# Edits to a minibinder against a PDEase domain-containing protein

The target was a PDEase domain-containing protein from Alveolata.

Target sequence: MQSTLLHAADIANPAKPVVLSSQWTALLTEEFYLQGDEELRLGLPISPLCDRNAGHFARSQVGFINFIVQPTFALLAQVSQHVETAIMPHLHENLAFWERRRVEEEEEELALQGGAAVGGG

Starting binder sequence: PPPNEPVSEEEFQGVAFEISKEAFQLSMTEAADEAEEIQRISQEIQAGPPTRARLSQLRSLRARLQRRLEEVKRAQ

The two are predicted to dock like this:
Amino acid sequence: MQSTLLHAADIANPAKPVVLSSQWTALLTEEFYLQGDEELRLGLPISPLCDRNAGHFARSQVGFINFIVQPTFALLAQVSQHVETAIMPHLHENLAFWERRRVEEEEEELALQGGAAVGGG
Amino acid sequence: PPPNEPVSEEEFQGVAFEISKEAFQLSMTEAADEAEEIQRISQEIQAGPPTRARLSQLRSLRARLQRRLEEVKRAQ
């Protein structure tokens, strides 16, 4: 019930300019992590996206855009030139931003796993 | 029940939206390619009118998706 209302509010965020969208995402992320902390304290399963220890935040944003946001706005773009020309570019910019962050996360993760090789020596 | 009987758009879109949420969860696992396939199938079903046959297809697809989520959860 609350997730439906929260989801409706979240779906437009990646359709905003990247700077604004990323600021809102950071605020929402902390709210989700606080929910997961409370679920853990209560002995409940941690809800999706609420586990601060999962380590795949950018991947989750790419998935959110690809699975939920982009299909919704693509349908609107078919009947609204404004959505197609003014909104969809923001969506594509946000997707590109999170794709770059996802690659960085993967490189950092691989560096931690394989970085045992001695530097310098 | 007749396959071409119309169903509520609200019920039809509601099931489709639940599939999107659950496929998103599956996309966060090793089964990301399967999540993409399931979402594509859901979108193809949604391209047609909201009939009883298509709603039944969505519900079967959701059941498959939920089983995969359970299997992946057990694999940790």

All structures and binding outcomes below were computed predictions, not measurements.

## Trial 1: p.Ala35Leu

With p.Ala35Leu, predicted affinity fell below that of the starting binder, which remained the working design. Binder Ala35, in helix 2, had packed against target Phe67, and the variant could not be placed reliably on the target. Leucine may have been too bulky for this contact.

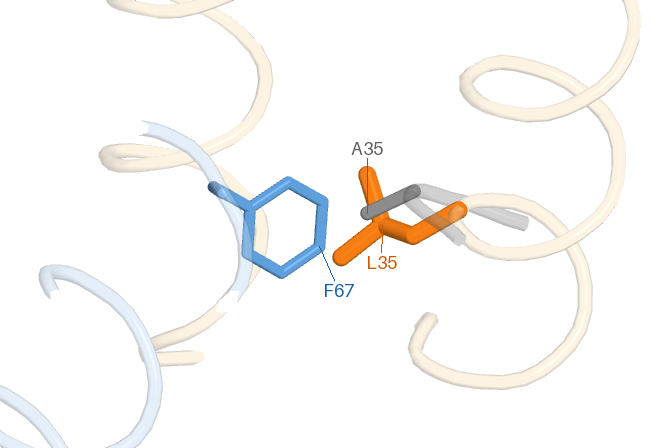
The p.Ala35Leu edit overlaid on the earlier pose, with the old side chain gray, the new one orange and target Phe67 blue. Throughout, dashed lines are the polar contacts of just the one model drawn; the text follows the consensus of the predictions, so the two can differ.

## Trial 2: p.Ala23Phe

The predicted effect of p.Ala23Phe was unfavorable for binding, and the edit was dropped. Binder Ala23 had also rested on target Phe67, from helix 1. No dependable complex emerged, suggesting that an aromatic ring did not fit where a methyl group had.

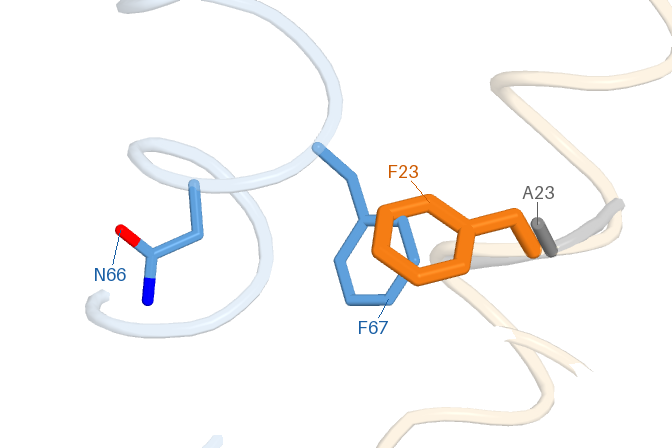
The p.Ala23Phe edit overlaid on the earlier pose, beside target Asn66 and Phe67.

## Trial 3: p.Pro6Arg, p.Ala23Phe, p.Thr29Pro and p.Val72Ile

By the model's reckoning, this variant was a weaker binder than the working design, and it was discarded. Its placement was uncertain. Binder Pro6 and Val72 had made no lasting target contact, whereas Ala23 had touched target Phe67 and loop residue Thr29 had formed a backbone hydrogen bond to target Arg59. Proline could have distorted that loop, although p.Ala23Phe had already been unfavorable alone.

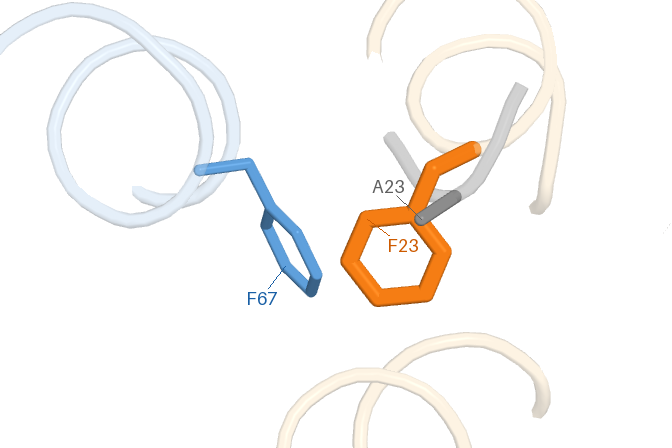
The p.Ala23Phe edit overlaid on the earlier pose, beside target Phe67.

## Trial 4: p.Gln25Thr

Computed binding for p.Gln25Thr was essentially unaltered, and the working design stood. In helix 1, binder Gln25 had lain against target Pro48, while the shorter threonine found no consistent partner. That contact therefore seemed to contribute little.

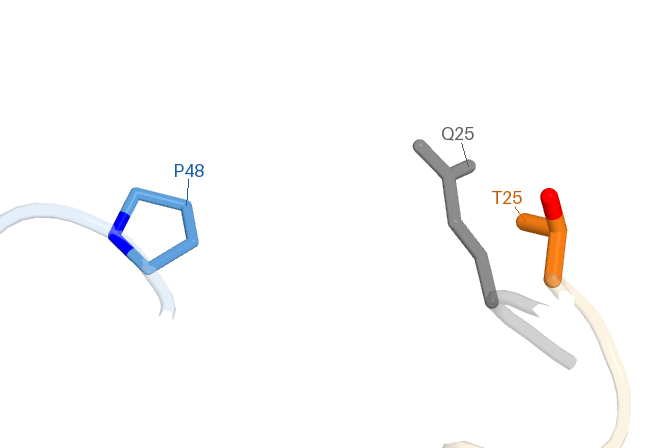
The p.Gln25Thr edit with target Pro48.

## Trial 5: p.Lys21Phe, p.Met28Phe, p.Ala32Ser and p.Gln43Tyr

When the binder carried these edits, its predicted affinity fell, and none was kept. Binder Met28 had packed against target Arg59 and Ser60, with a backbone hydrogen bond to the arginine. Binder Ala32 and Gln43 had only grazed target Arg59 and Pro71, respectively, and binder Lys21 had lacked a stable contact. The variant had no well-defined binding mode, and no single edit could be blamed.

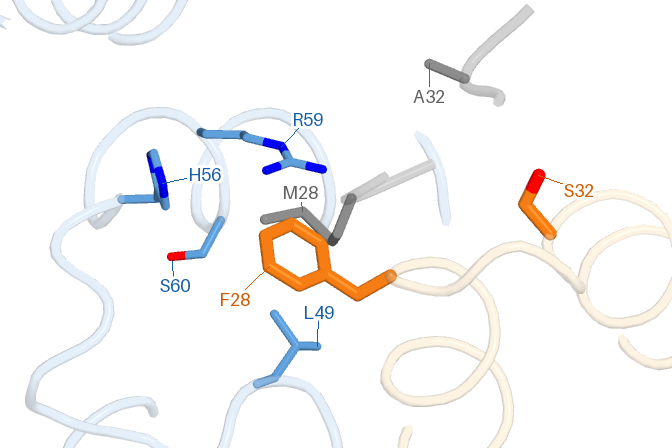
The p.Met28Phe and p.Ala32Ser edits with target Leu49, His56, Arg59 and Ser60.

## Trial 6: p.Phe24Ile

The modelled effect of p.Phe24Ile on binding was unfavorable, so phenylalanine stayed. Binder Phe24 had reached from helix 1 into a largely nonpolar site formed by target Leu49, Ser60, Gly63, Phe64, Phe67 and Ile68. The variant did not dock convincingly. Isoleucine, though hydrophobic, probably could not fill the space occupied by the flat ring.

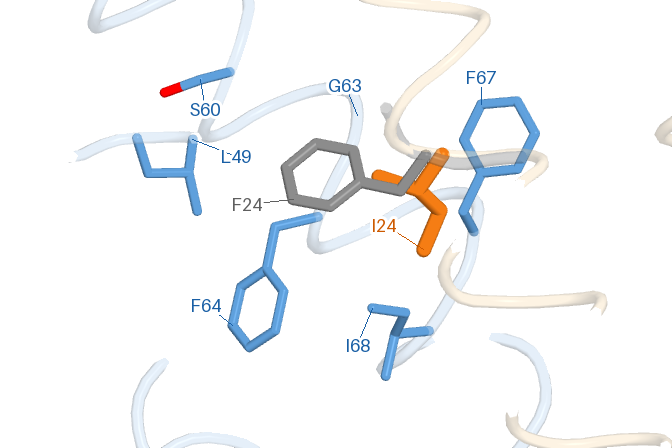
The p.Phe24Ile edit overlaid on the earlier pose, among target residues including Leu49, Phe64 and Phe67.

## Trial 7: p.Phe17Leu, p.Ser27Gln, p.Ala35Glu and p.Gln39Arg

The model rated this variant a weaker binder than the working design, and it was set aside. Binder Phe17 had contacted target His7 and Ile68. Binder Ser27, Ala35 and Gln39 had surrounded target Phe67, with Ser27 also hydrogen-bonded to target Arg59 and Gln39 to the Phe67 backbone. Longer side chains may have crowded that ring, but the variant's position was unresolved and the edits were not separated.

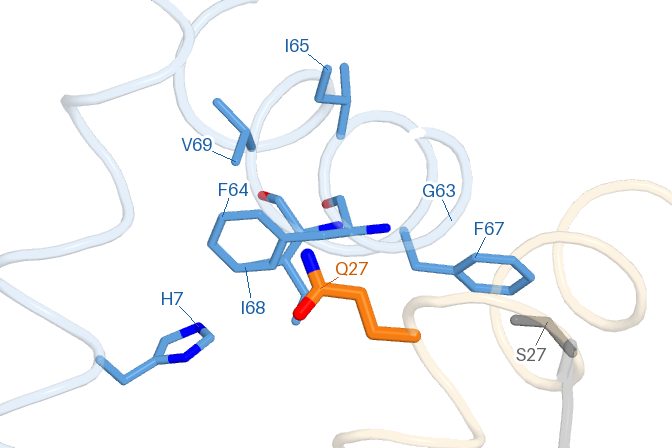
The p.Ser27Gln edit overlaid on the earlier pose, near target residues including Gly63, Phe64 and Phe67.

## Trial 8: p.Ala35Gly

Weaker binding was computed for p.Ala35Gly, which was not retained. Glycine removed the methyl group that had met target Phe67 and may have loosened binder helix 2, and no reliable pose was found. Together with the leucine result, this suggested a close fit for alanine.

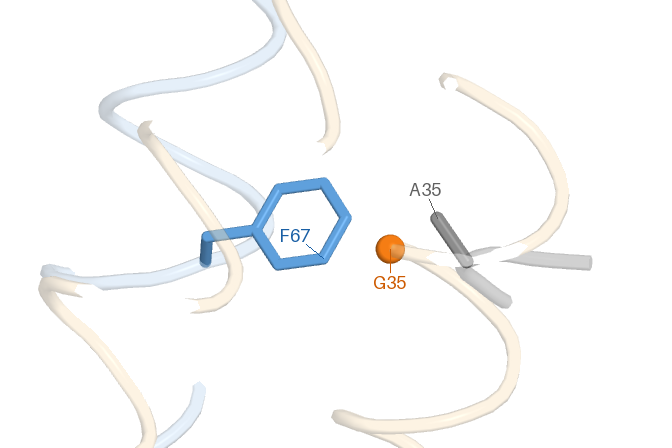
The p.Ala35Gly edit with target Phe67.

## Trial 9: p.Phe24Glu

With p.Phe24Glu, expected affinity fell, and the working design was unchanged. The binder lost the ring that had nestled among target Leu49, Phe64 and Phe67, and it settled into no clear orientation. Burying a carboxylate among those nonpolar residues was probably costly.

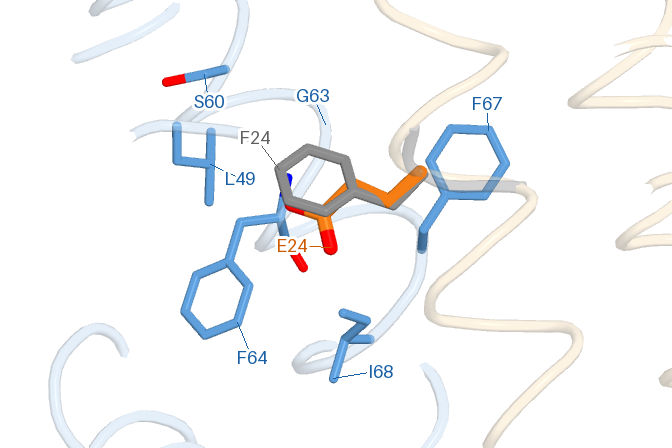
The p.Phe24Glu edit overlaid on the earlier pose, among target residues including Leu49, Phe64 and Ile68.

## Trial 10: p.Met28Thr

The predicted effect of p.Met28Thr was roughly neutral for binding, and methionine was kept. This loop position exchanged its contacts with target Arg59 and Ser60 for packing against target Leu49, and the pose shifted. Binder Phe24 traded target Ile68 for Phe32, binder Thr29 reached target Pro48, and binder Lys73 hydrogen-bonded to target Ser47. Binder Ser27 lost its backbone bond to target Arg59, and the gains and losses apparently balanced.

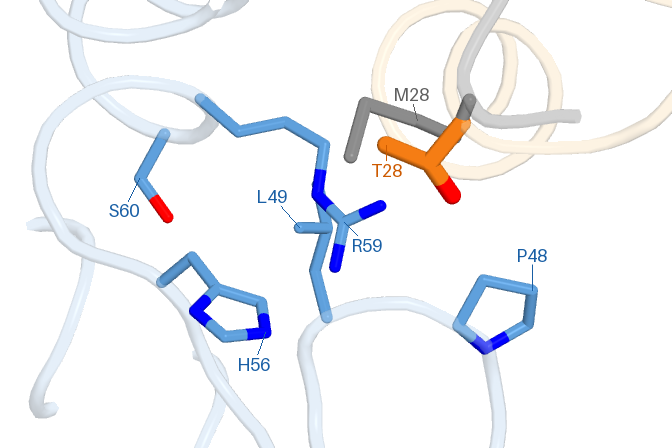
The p.Met28Thr edit with target Pro48, Leu49, His56, Arg59 and Ser60.

## Trial 11: p.Glu36Gln

By the model's estimate, the p.Glu36Gln variant was a stronger binder, and it became the working design. This helix 2 position only brushed target Phe67 before and after, so its own contacts did not explain the gain.

The pose shifted, however. Binder Lys21 now packed against target Leu28 and formed a salt bridge with target Glu31, while binder Phe24 gained target Phe32 and lost Ile68. Removing a negative charge may have favored this arrangement indirectly.

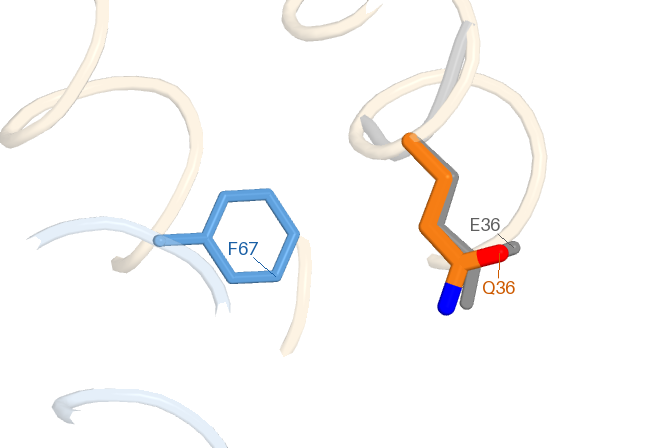
The p.Glu36Gln edit beside target Phe67, with the old binder overlaid on the new pose.

## Trial 12: p.Phe17Tyr

Computed binding for p.Phe17Tyr was about the same, and the edit was not adopted in this trial. In helix 1, tyrosine preserved the contact with target Ile68 and added packing and a hydrogen bond to target Trp24. Binder Gln36 also closed onto target Phe67. The cost of stripping water from the new hydroxyl may have offset these additions.

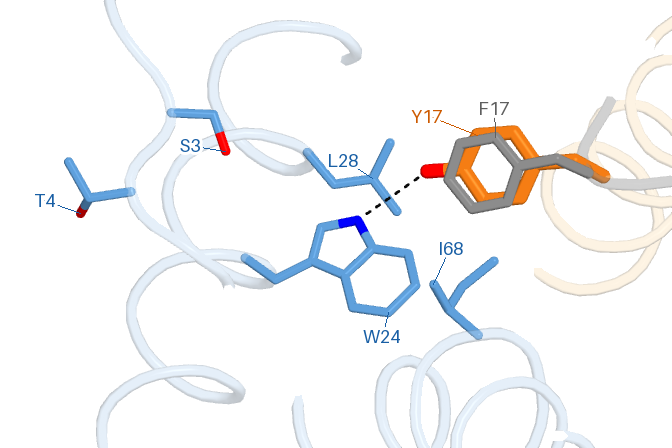
The p.Phe17Tyr edit with target residues including Trp24, Leu28 and Ile68.

## Trial 13: p.Met28Phe

When the binder carried p.Met28Phe, predicted affinity fell, and the variant was dropped. Binder Met28 had lain across target Leu49, Arg59 and Ser60, with a backbone hydrogen bond to Arg59. The variant gave no trustworthy pose. With the neighboring binder residues unchanged, the loop perhaps accommodated a rigid ring less readily than flexible methionine.

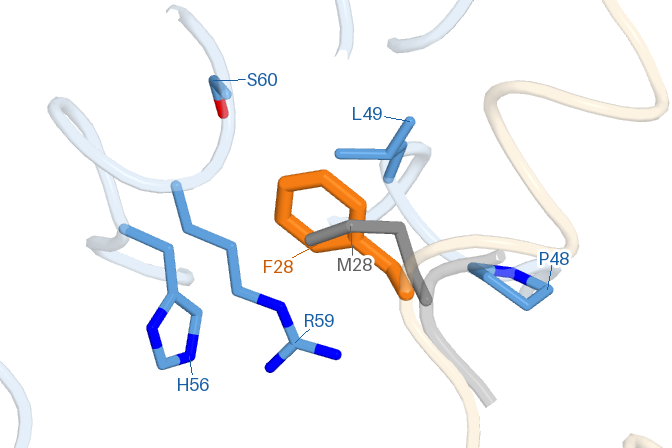
The p.Met28Phe edit with target Pro48, Leu49, His56, Arg59 and Ser60.

## Trial 14: p.Gln43Phe

The modelled effect of p.Gln43Phe was unfavorable for binding, so glutamine remained. Binder Gln43, in helix 2, had scarcely reached target Pro71, whereas phenylalanine packed against target Pro71, Thr72 and Leu75. Binder Gln36 also gained packing with target Phe67. The contacts did not explain the decline, and a larger interface was evidently no guarantee of improvement.

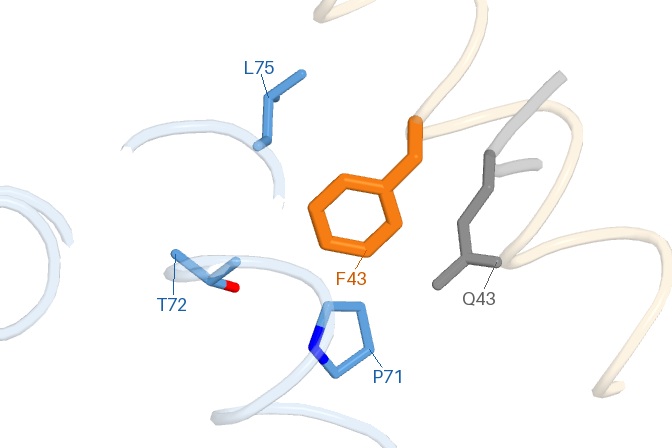
The p.Gln43Phe edit with target Pro71, Thr72 and Leu75.

## Trial 15: p.Phe24Lys

The model judged the p.Phe24Lys variant a far weaker binder than the working design, and it was rejected. Binder Phe24 had been enclosed by target Leu28, Phe32, Leu49, Ser60, Gly63, Phe64 and Phe67, and the lysine variant could not be positioned with confidence. Both charges and a smaller hydrophobic residue had now fared worse, pointing to a need for bulk as well as nonpolar character.

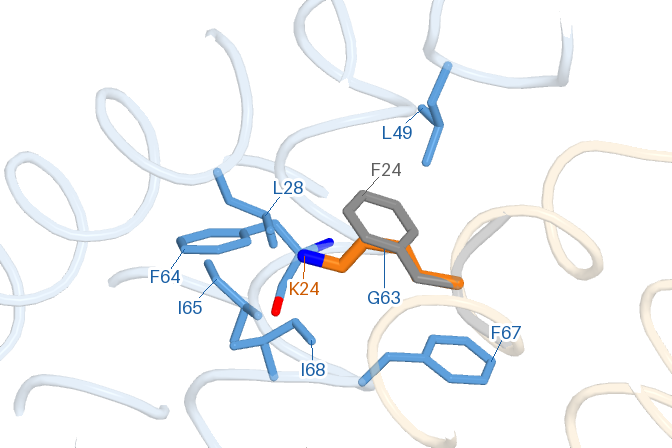
The p.Phe24Lys edit overlaid on the earlier pose, among target residues including Leu28, Leu49, Phe64 and Phe67.

## Trial 16: p.Gln66Arg

Weaker binding was computed for p.Gln66Arg, and it was not carried forward. Neither residue at this position in binder helix 3 touched the target consistently, so the contacts offered no explanation.

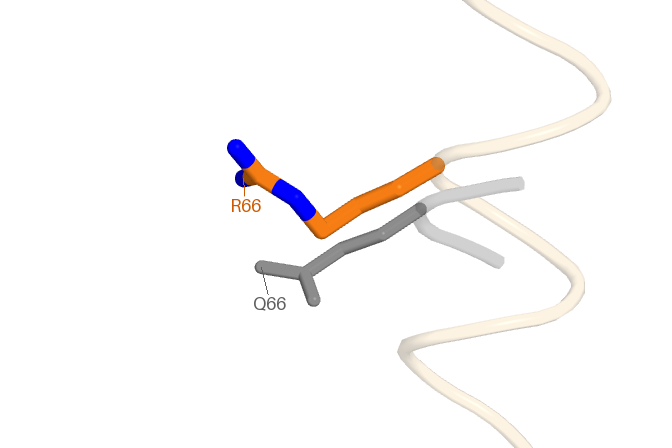
The p.Gln66Arg edit, with no target residue near enough to be drawn.

## Trial 17: p.Phe17Tyr, p.Ser20Asn, p.Met28Phe and p.Thr29Ser

With these edits, predicted affinity rose sharply, and all four joined p.Glu36Gln in the working design. Binder Tyr17 kept the contact with target Ile68, added packing against target Met1 and Trp24, and hydrogen-bonded to the tryptophan. Binder Asn20 skimmed target Phe67 and Ile68, as serine had, and now also Pro71.

In the loop, binder Phe28 covered target Leu49, Arg59 and Ser60 but lacked methionine's backbone hydrogen bond. Binder Ser29 touched target Pro48 more lightly than threonine had. Elsewhere, binder Phe24 regained target Ile68.

Alone, p.Phe17Tyr had been neutral and p.Met28Phe unfavorable. The smaller Ser29 might have given the neighboring ring room to settle, but neither it nor Asn20 was tested separately, so no one edit could be credited.

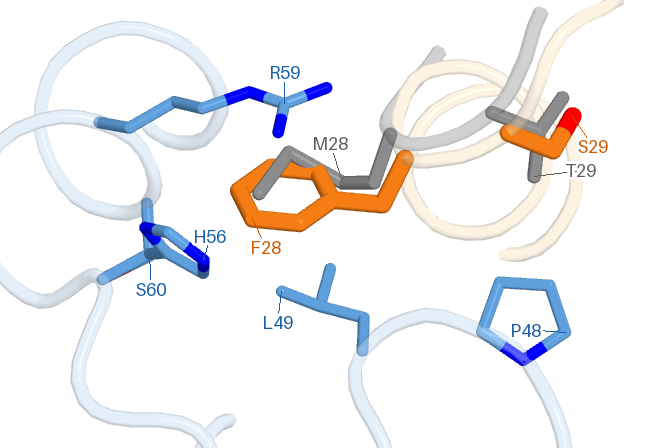
The p.Met28Phe and p.Thr29Ser edits with target Pro48, Leu49, His56, Arg59 and Ser60.

## Trial 18: p.Phe28Thr, p.Ala35Glu, p.Leu69Val and p.Val72Met

The predicted effect of this set was strongly unfavorable for binding, and it was discarded. No credible complex was obtained. The edits removed the ring lying on target Leu49, Arg59 and Ser60 and put a charge where alanine had met target Phe67. In helix 3, binder Leu69 had packed against target Pro48, which binder Val72 had grazed. Earlier results at binder position 35 made glutamate a plausible contributor, though it was not isolated.

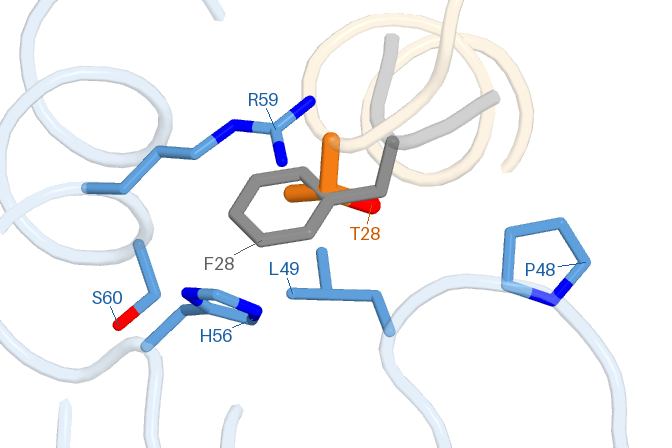
The p.Phe28Thr edit overlaid on the earlier pose, near target residues including Leu49, Arg59 and Ser60.

## Trial 19: p.Lys73Gln

By the model's reckoning, the p.Lys73Gln variant was a stronger binder, and it became the working design. Binder Lys73, in helix 3, had formed a salt bridge with target Glu39 and packed against target Pro45 and Ser47. Glutamine kept only the Pro45 contact and added a hydrogen bond to that residue's backbone. A neutral amide bonded to this target loop may have been worth more than a salt bridge made by a flexible lysine.

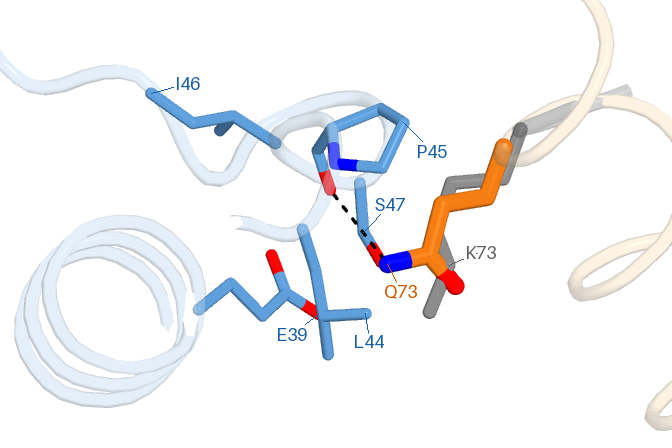
The p.Lys73Gln edit with target Glu39, Leu44, Pro45, Ile46 and Ser47.

## The resulting design and the target's preferences

The best design combined p.Phe17Tyr, p.Ser20Asn, p.Met28Phe, p.Thr29Ser, p.Glu36Gln and p.Lys73Gln. It was predicted to bind far better than the starting binder, and its interface was modelled with confidence.

Final binder sequence: PPPNEPVSEEEFQGVAYEINKEAFQLSFSEAADEAQEIQRISQEIQAGPPTRARLSQLRSLRARLQRRLEEVQRAQ

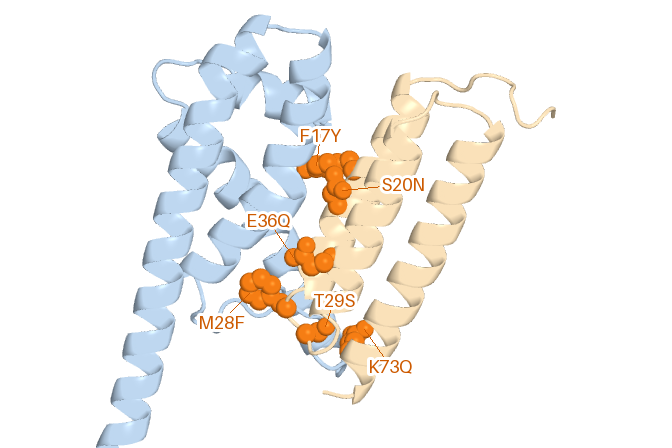
The whole final complex, with the target pale blue, the binder pale orange and side chains that differ from the start as orange spheres.

The predictions favored an interface built on two aromatic rings. Binder Phe24 filled the site lined by target Leu28, Phe32, Leu49 and Phe64. In return, target Phe67 lay against binder Ala23, Ser27, Ala35, Gln36 and Gln39, where alanine was preferred at positions 23 and 35 and a neutral amide over an acid at 36.

Around this core, the favored design paired binder Lys21 with target Glu31 and binder Gln73 with the backbone of target Pro45, while binder Ser29, Leu69 and Val72 covered target Pro48. Binder Tyr17, whose only steady partner in the final model was target Ile68, and binder Phe28, against target Leu49, Arg59 and Ser60, were favored only as a set with Asn20 and Ser29.

On the binder, the predictions argued against charge or a smaller branched residue at position 24, a bulky ring at 23, and either enlarging or removing the methyl group at 35. They also disfavored phenylalanine at 43 and arginine at 66, for reasons the contacts did not reveal.